Client: A lysine on one helix of the target, a PrtN family pyocin activator from Roseobacteraceae, sits ringed by nanobody side chains.

The target sequence is: MQTIFMLMGRYDARVMVPLEAVRQDFFPELSLNLLKTKTDSGEIPLVVTRLGSSQKSGRMVHVKDLADFLDEQVKKARTEARRKAA

The starting nanobody is: QVQLAESGGGLVQPGGSLRLSCSASGGSAFLIAMGWYRQAPGKQRELVASIILFIDGATNYADSVKGRFTISRDNVEKRVYLEMNNLKPEDTAVYYCNAQGIWGDYWGQGTQVTVSS

Co-folded model of the target and the binder:
């Protein structure tokens, strides 16, 4: 819930944002091509929508799907704090 | 790749205070959380304190340090602090900084804290 409101503020209430914008904000260590590869393969479980029918068509991310992805990372971080304390 | 550097450890008398610092450098990785863990000789590593960097700054503390230790973050840099007050001999350990990214964890080399009269 709180995550979705933060993202709406960041992206000026857009529902869909370009994958490059998401990369700059949350995956700055990856190139765009590498992010495409990892999201296509499912290694990064972020839902990406391709607009249009060609490989050159823009890749977009629904802000709700981004919020869900980020909330899962926070949940993992809280869980892993206990595991790292072995 | 992110690298973590701890500082602020040392020798202090019981009842004293220390402030540990940890900075993240060496890349542009997005960090979800940072925290402090400690390990005394012959004991298991334990969580001391953690803070969620991304959303709400929620903190978590081990019961043994609640009310005495405070984790906080720098507003501008990827840096966290551990303010340790009313230190006790049982707080003696190597303190490790941890950062949680999307890809996994990063660990510092550790800083020794010794509480002895």
């Amino acid at each position: 819930m709180q995550t979705i409101f933060m993202l709406m503020g960041r992206y000026d209430a857009r529902v869909m944002v370009p994958l490059e914008a998401v990369r700059q904000d949350f995956f700055p260590e990856l190139s765009l091509n590498l992010l495409k590869t990892k999201t296509d393969s499912g290694e990064i479980p972020l839902v990406v929508t391709r607009l249009g029918s060609s490989q050159k068509s823009g890749r977009m991310v629904h802000v709700k799907d981004l919020a869900d992805f980020l909330d899962e990372q926070v949940k993992k971080a809280r869980t892993e704090a206990r595991r790292k304390a072995a | 790749q992110v690298q973590l550097a701890e500082s602020g450890g040392g020798l202090v008398q019981p009842g004293g205070s220390l402030r540990l610092s940890c900075s993240a450098s060496g890349g542009s990785a997005f960090l979800i959380a940072m925290g402090w863990y400690r390990q005394a000789p012959g004991k298991q590593r334990e969580l001391v304190a953690s803070i969620i960097l991304f959303i709400d700054g929620a903190t978590n503390y081990a019961d043994s340090v609640k009310g005495r230790f405070t984790i906080s973050r720098d507003n501008v840099e990827k840096r966290v602090y551990l303010e340790m007050n009313n230190l006790k001999p049982e707080d003696t350990a190597v303190y490790y900084c941890n950062a949680q990214g999307i890809w996994g964890d990063y660990w510092g080399q550790g800083t020794q804290v010794t509480v002895s009269s």

Consultant: That is target Lys84, numbering sequentially along each chain rather than by an antibody scheme. Every structure and binding outcome here is a computer prediction, not a measurement. Mutations are always in the nanobody, and the residues they touch are the target's. Each variant is compared with the parent sequence, the best design so far.

Client: Ser28 in CDR1 rests against target Pro28. How would you categorise Ser28→Leu?

Consultant: As affinity-neutral in the prediction, so the parent sequence stays. Leucine meets the same proline, and its extra bulk apparently adds little.

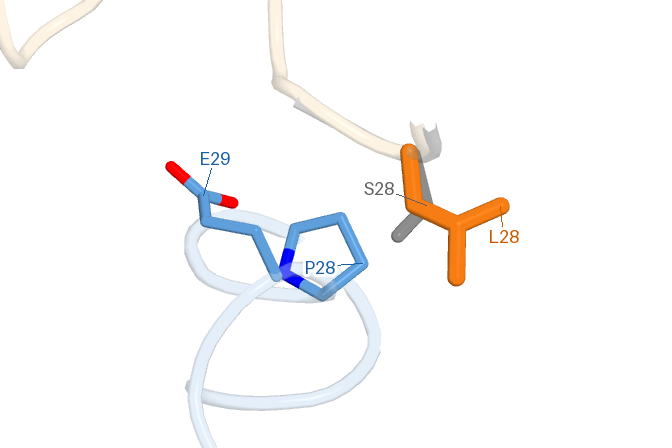
Ser28→Leu, with the old side chain gray, the new one orange, and target Pro28 and Glu29 blue. Each close-up shows one of several predicted models, with close polar atoms joined by dashes; the text follows the consensus of the predictions, so the two can differ.

Client: Ile52 in CDR2 lies against target Val74. Should the Ile52→Glu variant bind worse?

Consultant: Yes, it is predicted to bind far worse. No reliable binding arrangement emerges, so there are no contacts to interpret, but pressing a charge against valine is probably costly.

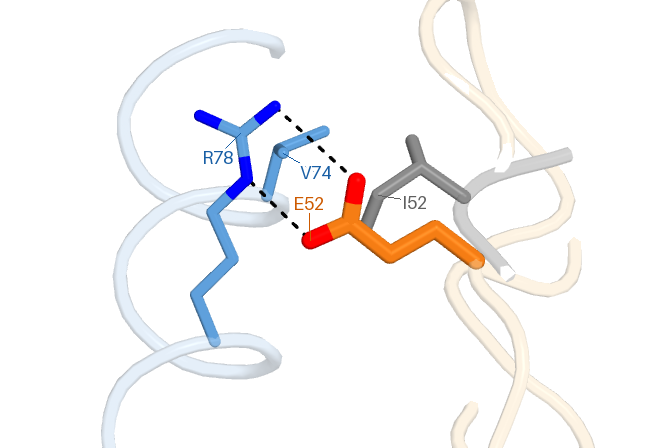
Ile52→Glu beside target Val74 and Arg78.

Client: Phe30 touches target Phe26, Ile52 touches Val74, and Asn98 and Asp105 hold Lys84 by a hydrogen bond and a salt bridge. Is combining Phe30→His, Ile52→Glu, Asn98→Trp and Asp105→Trp likely to harm binding?

Consultant: Yes, severe harm is predicted, with no dependable complex. Ile52→Glu could account for that alone, so the others cannot be judged.

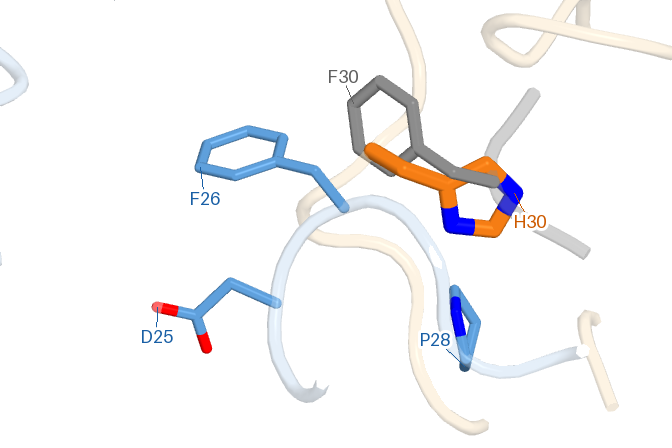
Phe30→His beside target Asp25, Phe26 and Pro28.

Client: Ile55 in CDR2 contacts target Gln2 and Thr3. Where does Ile55→Lys fall?

Consultant: It reduces predicted affinity. Lysine forms a salt bridge with target Asp71, but neighbouring nanobody Phe54 loses Met6. The charge pair seemingly fails to repay the lost packing.

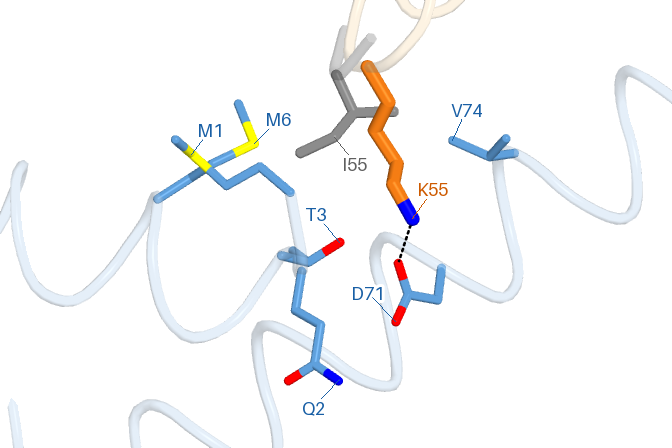
Ile55→Lys among target Gln2, Thr3, Met6 and Asp71.

Client: Trp103 in CDR3 hydrogen-bonds to target Glu29 and also touches Leu30, Lys38, Glu43 and Ile44. Should Trp103→Leu bind worse than the parent sequence?

Consultant: No, it is predicted to bind far better, and becomes the parent sequence. Leucine keeps only Glu29, Leu30 and Ile44. The contacts alone don't explain the gain, though a compact aliphatic side chain may fit this partly hydrophobic patch more comfortably than a broad ring.

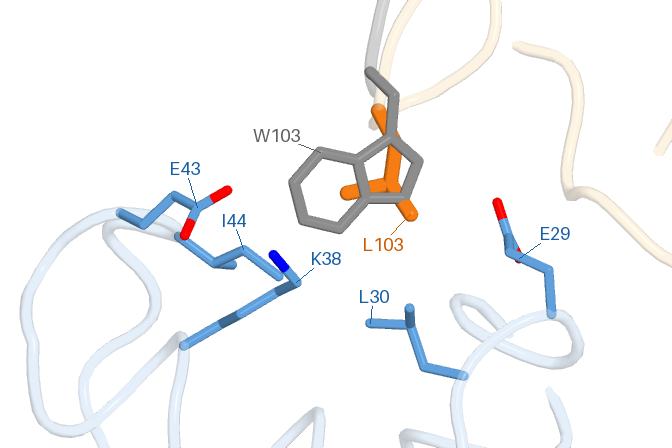
Trp103→Leu among target Glu29, Leu30, Lys38, Glu43 and Ile44.

Client: Is combining Phe54→Tyr, Asp56→Glu, Ala58→Asp and Leu103→His likely to hurt? Phe54 touches target Thr3, Met6 and Leu70, Asp56 pairs with Arg78, Ala58 grazes that arginine, and Leu103 has the contacts you just described.

Consultant: Yes, predicted binding falls sharply. Tyr54 hydrogen-bonds to the target's Leu70 backbone, Glu56 makes a backbone hydrogen bond with Gln2, and Asp58 takes over the Arg78 salt bridge. His103 keeps only Ile44, and nanobody Ile52 loses Arg78. Polar bonds may be poor substitutes for packing here, but no single mutation can be blamed.

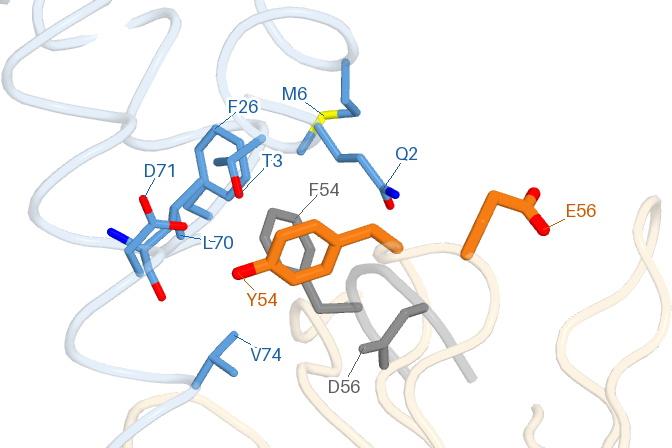
Phe54→Tyr and Asp56→Glu near target Gln2, Thr3, Met6 and Leu70.

Client: Ile32 contacts target Gln73 and Val74, Ala33 brushes Ala77, Ile55 touches Thr3, and Asp105 pairs with Lys84. How would you classify Ile32→Leu, Ala33→Met, Ile55→Pro and Asp105→Glu together?

Consultant: As affinity-enhancing in the model, so all four enter the parent sequence. Leu32 keeps Gln73, Met33 reaches Ala77 and Arg78, Pro55 meets Met6, and Glu105 lies along Lys84 while retaining the salt bridge. Longer side chains at 33 and 105 may close gaps against the helix, though the credit belongs to the group.

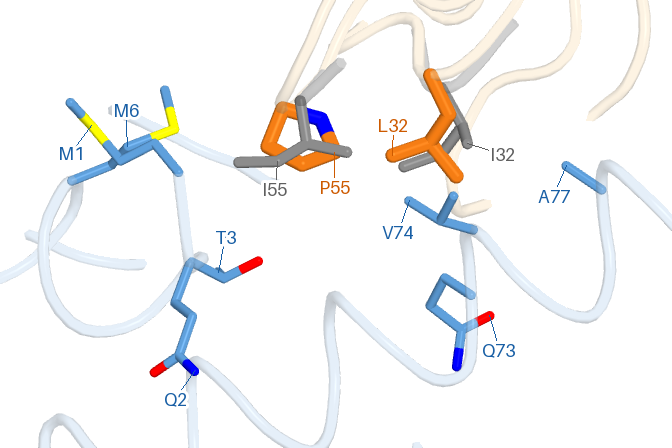
Ile55→Pro and Ile32→Leu near target Thr3, Met6, Gln73 and Val74.

Client: Would Ser28→Arg, Ile52→Leu, Ala58→Ser and Ile102→Leu weaken binding? Ser28 meets target Pro28, Ile52 meets Val74 and Arg78, Ala58 skims Arg78, and Ile102 nestles against Phe26, Phe27 and Phe69.

Consultant: No, predicted binding is about the same, and the parent sequence stands. Those contacts persist, and Leu102 adds Leu70 and Gln73. Elsewhere, nanobody Arg45 and Pro55 gain contacts while Gln100 loses target Ala77. The leucines probably preserve the hydrophobic fit.

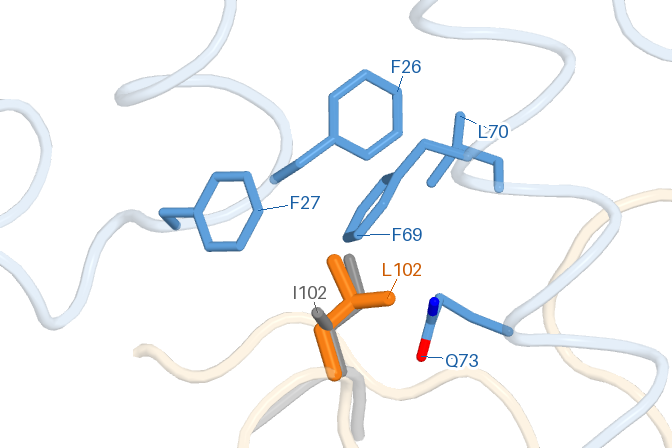
Ile102→Leu among target Phe26, Phe27, Phe69, Leu70 and Gln73.

Client: Leu103 now touches target Phe27, Glu29, Leu30 and Ile44. Is Leu103→His alone likely to be harmful?

Consultant: Yes, a large loss is predicted. Histidine touches just Glu43 and Ile44, suggesting that its polar ring cannot replace leucine against Phe27 and Leu30.

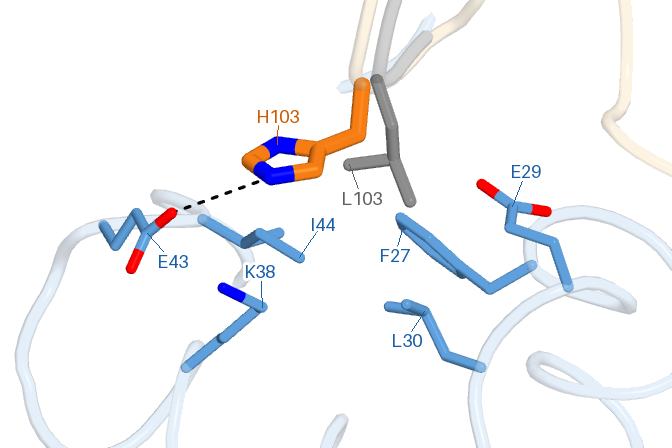
Leu103→His among target Phe27, Leu30, Glu43 and Ile44.

Client: Which category fits Ser28→Trp, Phe30→Lys, Phe54→Leu and Ile102→Tyr? Ser28 touches target Pro28; Phe30, Phe54 and Ile102 converge on Phe26, with Phe54 also covering Thr3, Met6 and Leu70.

Consultant: Strongly affinity-reducing, by prediction, with no trustworthy placement of the nanobody. Changing three hydrophobic residues around target Phe26 may dismantle that cluster, but their effects cannot be separated.

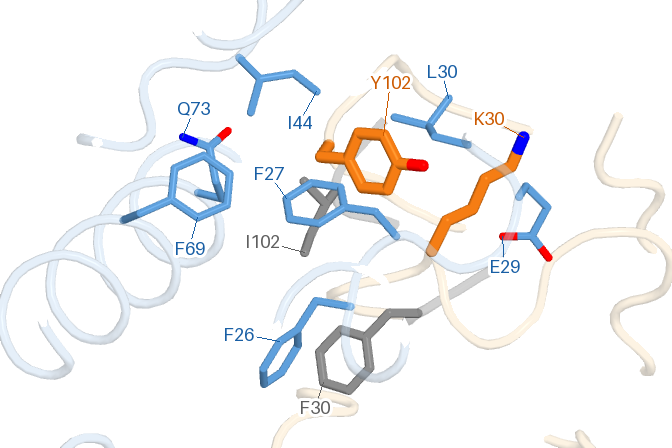
Ile102→Tyr and Phe30→Lys near target Phe26, Phe27 and Phe69.

Client: Should Ser28→Lys, at the contact with target Pro28, bind worse than the parent sequence?

Consultant: No, about the same is expected, and it is not adopted. Lysine also rests on Pro28, a contact that seems indifferent to side-chain chemistry.

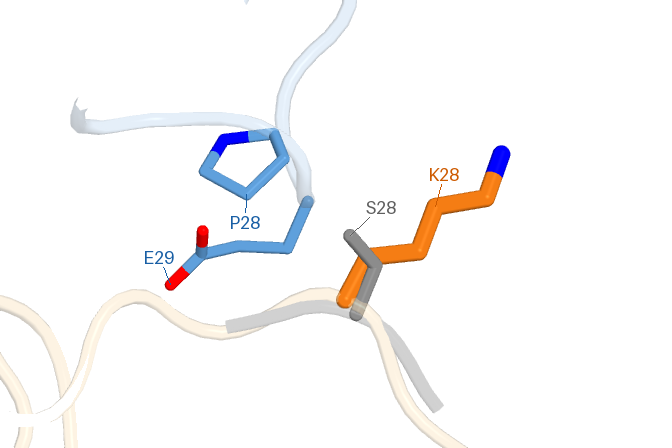
Ser28→Lys beside target Pro28 and Glu29.

Client: Ala58 hardly reaches target Arg78. Is Ala58→Ser by itself likely to do harm?

Consultant: No, it is predicted to be neutral, so alanine stays. Serine hydrogen-bonds to Arg78, perhaps merely replacing bonds that both would make with water.

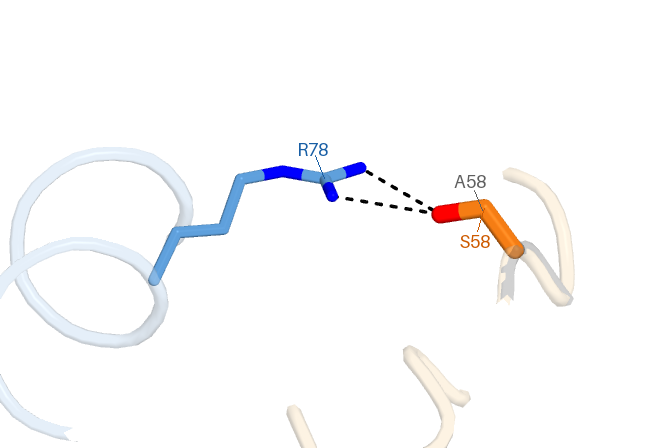
Ala58→Ser beside target Arg78.

Client: Leu32 touches target Gln73, Phe54 the Met6 patch, Leu103 the Leu30 patch, and Glu105 pairs with Lys84. How do you rate Leu32→Ile, Phe54→Ile, Leu103→Tyr and Glu105→Ile?

Consultant: Computed affinity drops greatly, and no credible complex emerges. Reshaping two hydrophobic contacts while removing a salt bridge is plausibly too much, though the cause is unresolved.

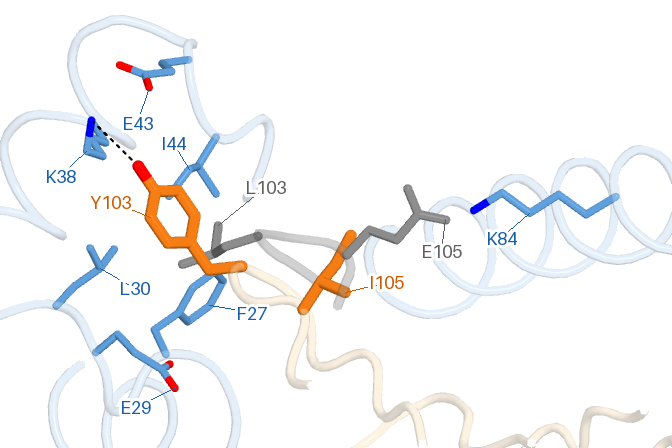
Leu103→Tyr and Glu105→Ile near target Phe27, Leu30, Ile44 and Lys84.

Client: Would Ser28→Ile, Leu103→Phe, Glu105→Arg and Tyr106→Phe bind worse? The first three positions meet target Pro28, the Leu30 patch and Lys84 respectively, while Tyr106 grazes Glu29.

Consultant: Yes, modelled binding is worse. Ile28 adds Glu29, Phe103 keeps leucine's partners, and Phe106 makes no lasting contact. Arg105 leaves Lys84 and only brushes Glu80, while nanobody Asn98 loses its Lys84 hydrogen bond and Ile102 loses Phe26. Repulsion between arginine and lysine may contribute.

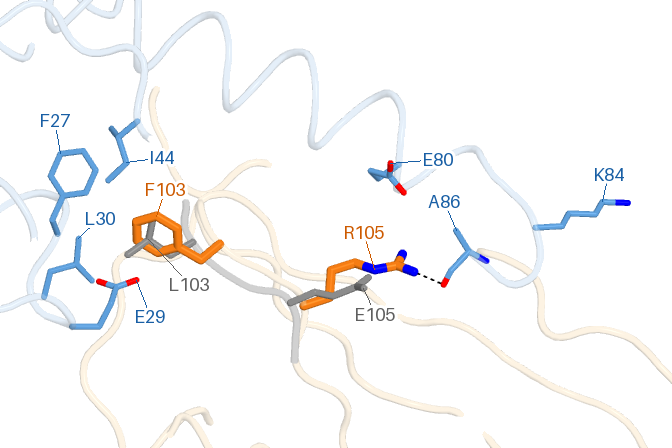
Leu103→Phe and Glu105→Arg near target Leu30, Ile44, Glu80 and Lys84.

Client: Are Leu32→Phe, Phe54→Leu, Ala58→Val and Glu105→Asp likely to be harmful together? The present residues meet target Gln73, the Met6 patch, the edge of Arg78, and Lys84, respectively.

Consultant: Yes, very harmful in the prediction. Phe32 adds Val74 and Ala77, and Val58 still skims Arg78, but Leu54 loses Thr3 and Phe26, and Asp105 scarcely reaches Lys84. Nanobody Met33 also loses Arg78, and Leu103 loses Phe27. The shorter side chains at 54 and 105 are plausible causes, though neither is isolated.

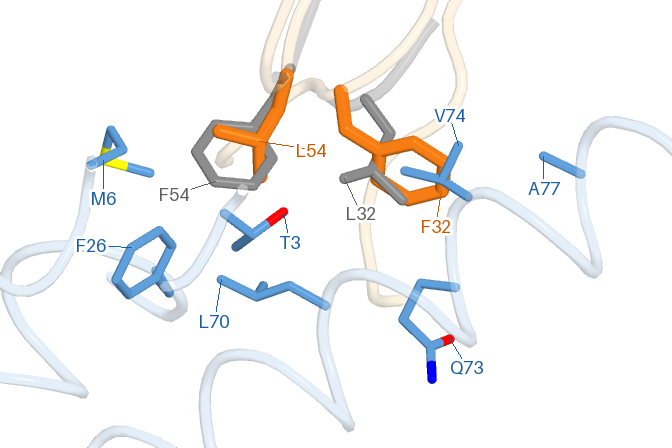
Phe54→Leu and Leu32→Phe near target Met6, Phe26, Leu70 and Gln73.

Client: Met33 touches target Ala77 and Arg78, Ile52 touches Val74 and Arg78, Gln100 meets Ala77, and Ile102 the phenylalanine cluster. How would you categorise Met33→Leu, Ile52→Leu, Gln100→Val and Ile102→Leu?

Consultant: As neutral for predicted affinity, leaving the parent sequence unchanged. Leu33 loses Arg78, Leu52 and Val100 keep their partners, Leu102 adds Leu70 and Gln73, and nanobody Pro55 gains Val74. These positions appear to tolerate aliphatic replacements.

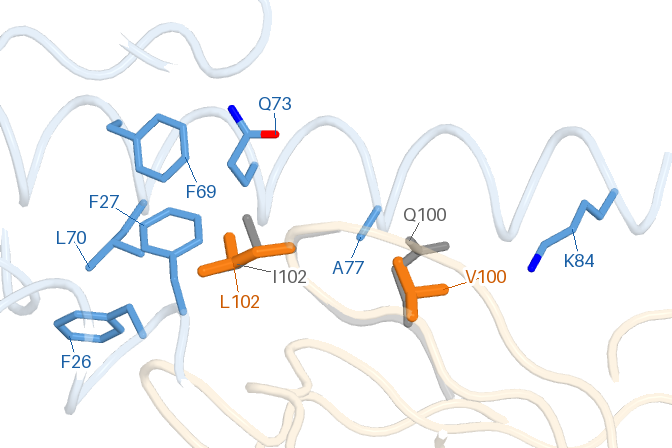
Ile102→Leu and Gln100→Val near target Phe26, Phe27, Phe69 and Ala77.

Client: Phe30 rests on target Phe26, Leu32 on Gln73, Ile52 on Val74 and Arg78, and Phe54 on the Met6 patch. Should a variant with Phe30→Tyr, Leu32→Val, Ile52→Val and Phe54→Trp bind worse?

Consultant: Yes, far worse by prediction, with no convincing bound structure to explain why. Larger rings might crowd the interface while the valines leave gaps.

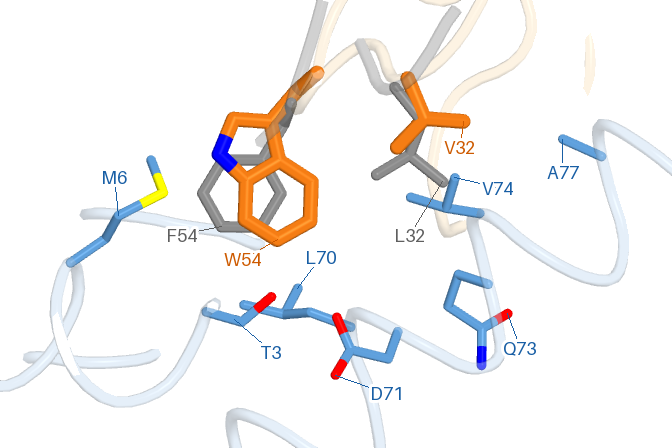
Phe54→Trp and Leu32→Val near target Met6, Leu70, Gln73 and Val74.

Client: Which design comes out best overall?

Consultant: The one carrying Ile32→Leu, Ala33→Met, Ile55→Pro, Trp103→Leu and Asp105→Glu. It is predicted to bind far better than the start, with a confidently modelled interface.

Its sequence is: QVQLAESGGGLVQPGGSLRLSCSASGGSAFLLMMGWYRQAPGKQRELVASIILFPDGATNYADSVKGRFTISRDNVEKRVYLEMNNLKPEDTAVYYCNAQGILGEYWGQGTQVTVSS

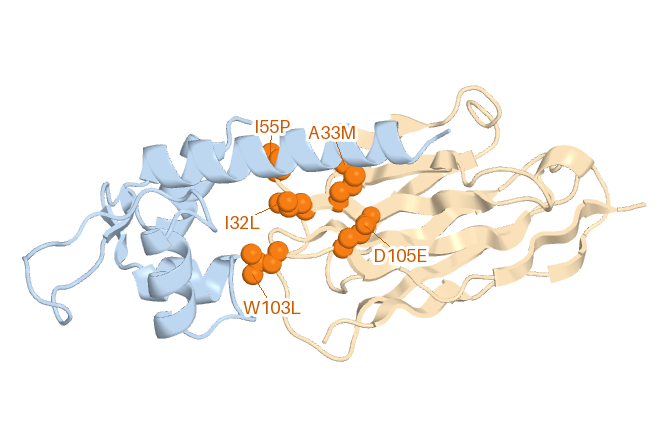
The final complex, with the target pale blue, the nanobody pale orange, and side chains that differ from the start as orange spheres.

Client: What does this target want from a binder?

Consultant: The predictions favor closely fitted hydrophobic side chains. The clearest case is leucine at nanobody position 103, against target Phe27, Leu30 and Ile44, where it far outperforms tryptophan and histidine. Isoleucine or leucine suits 52, against Val74, and 102, against the phenylalanine cluster.

On evidence from combined mutations only, they also favor phenylalanine at 30 and 54 around target Phe26, and nanobody Leu32, Met33 and Pro55, with Glu105 and Asn98 holding target Lys84.

They disfavor glutamate at 52, lysine at 55 and, less certainly, resizing Phe54 or putting a positive charge at 105. Positions 28 and 58 show little to gain, and an added hydrogen bond or salt bridge does not by itself improve predicted binding.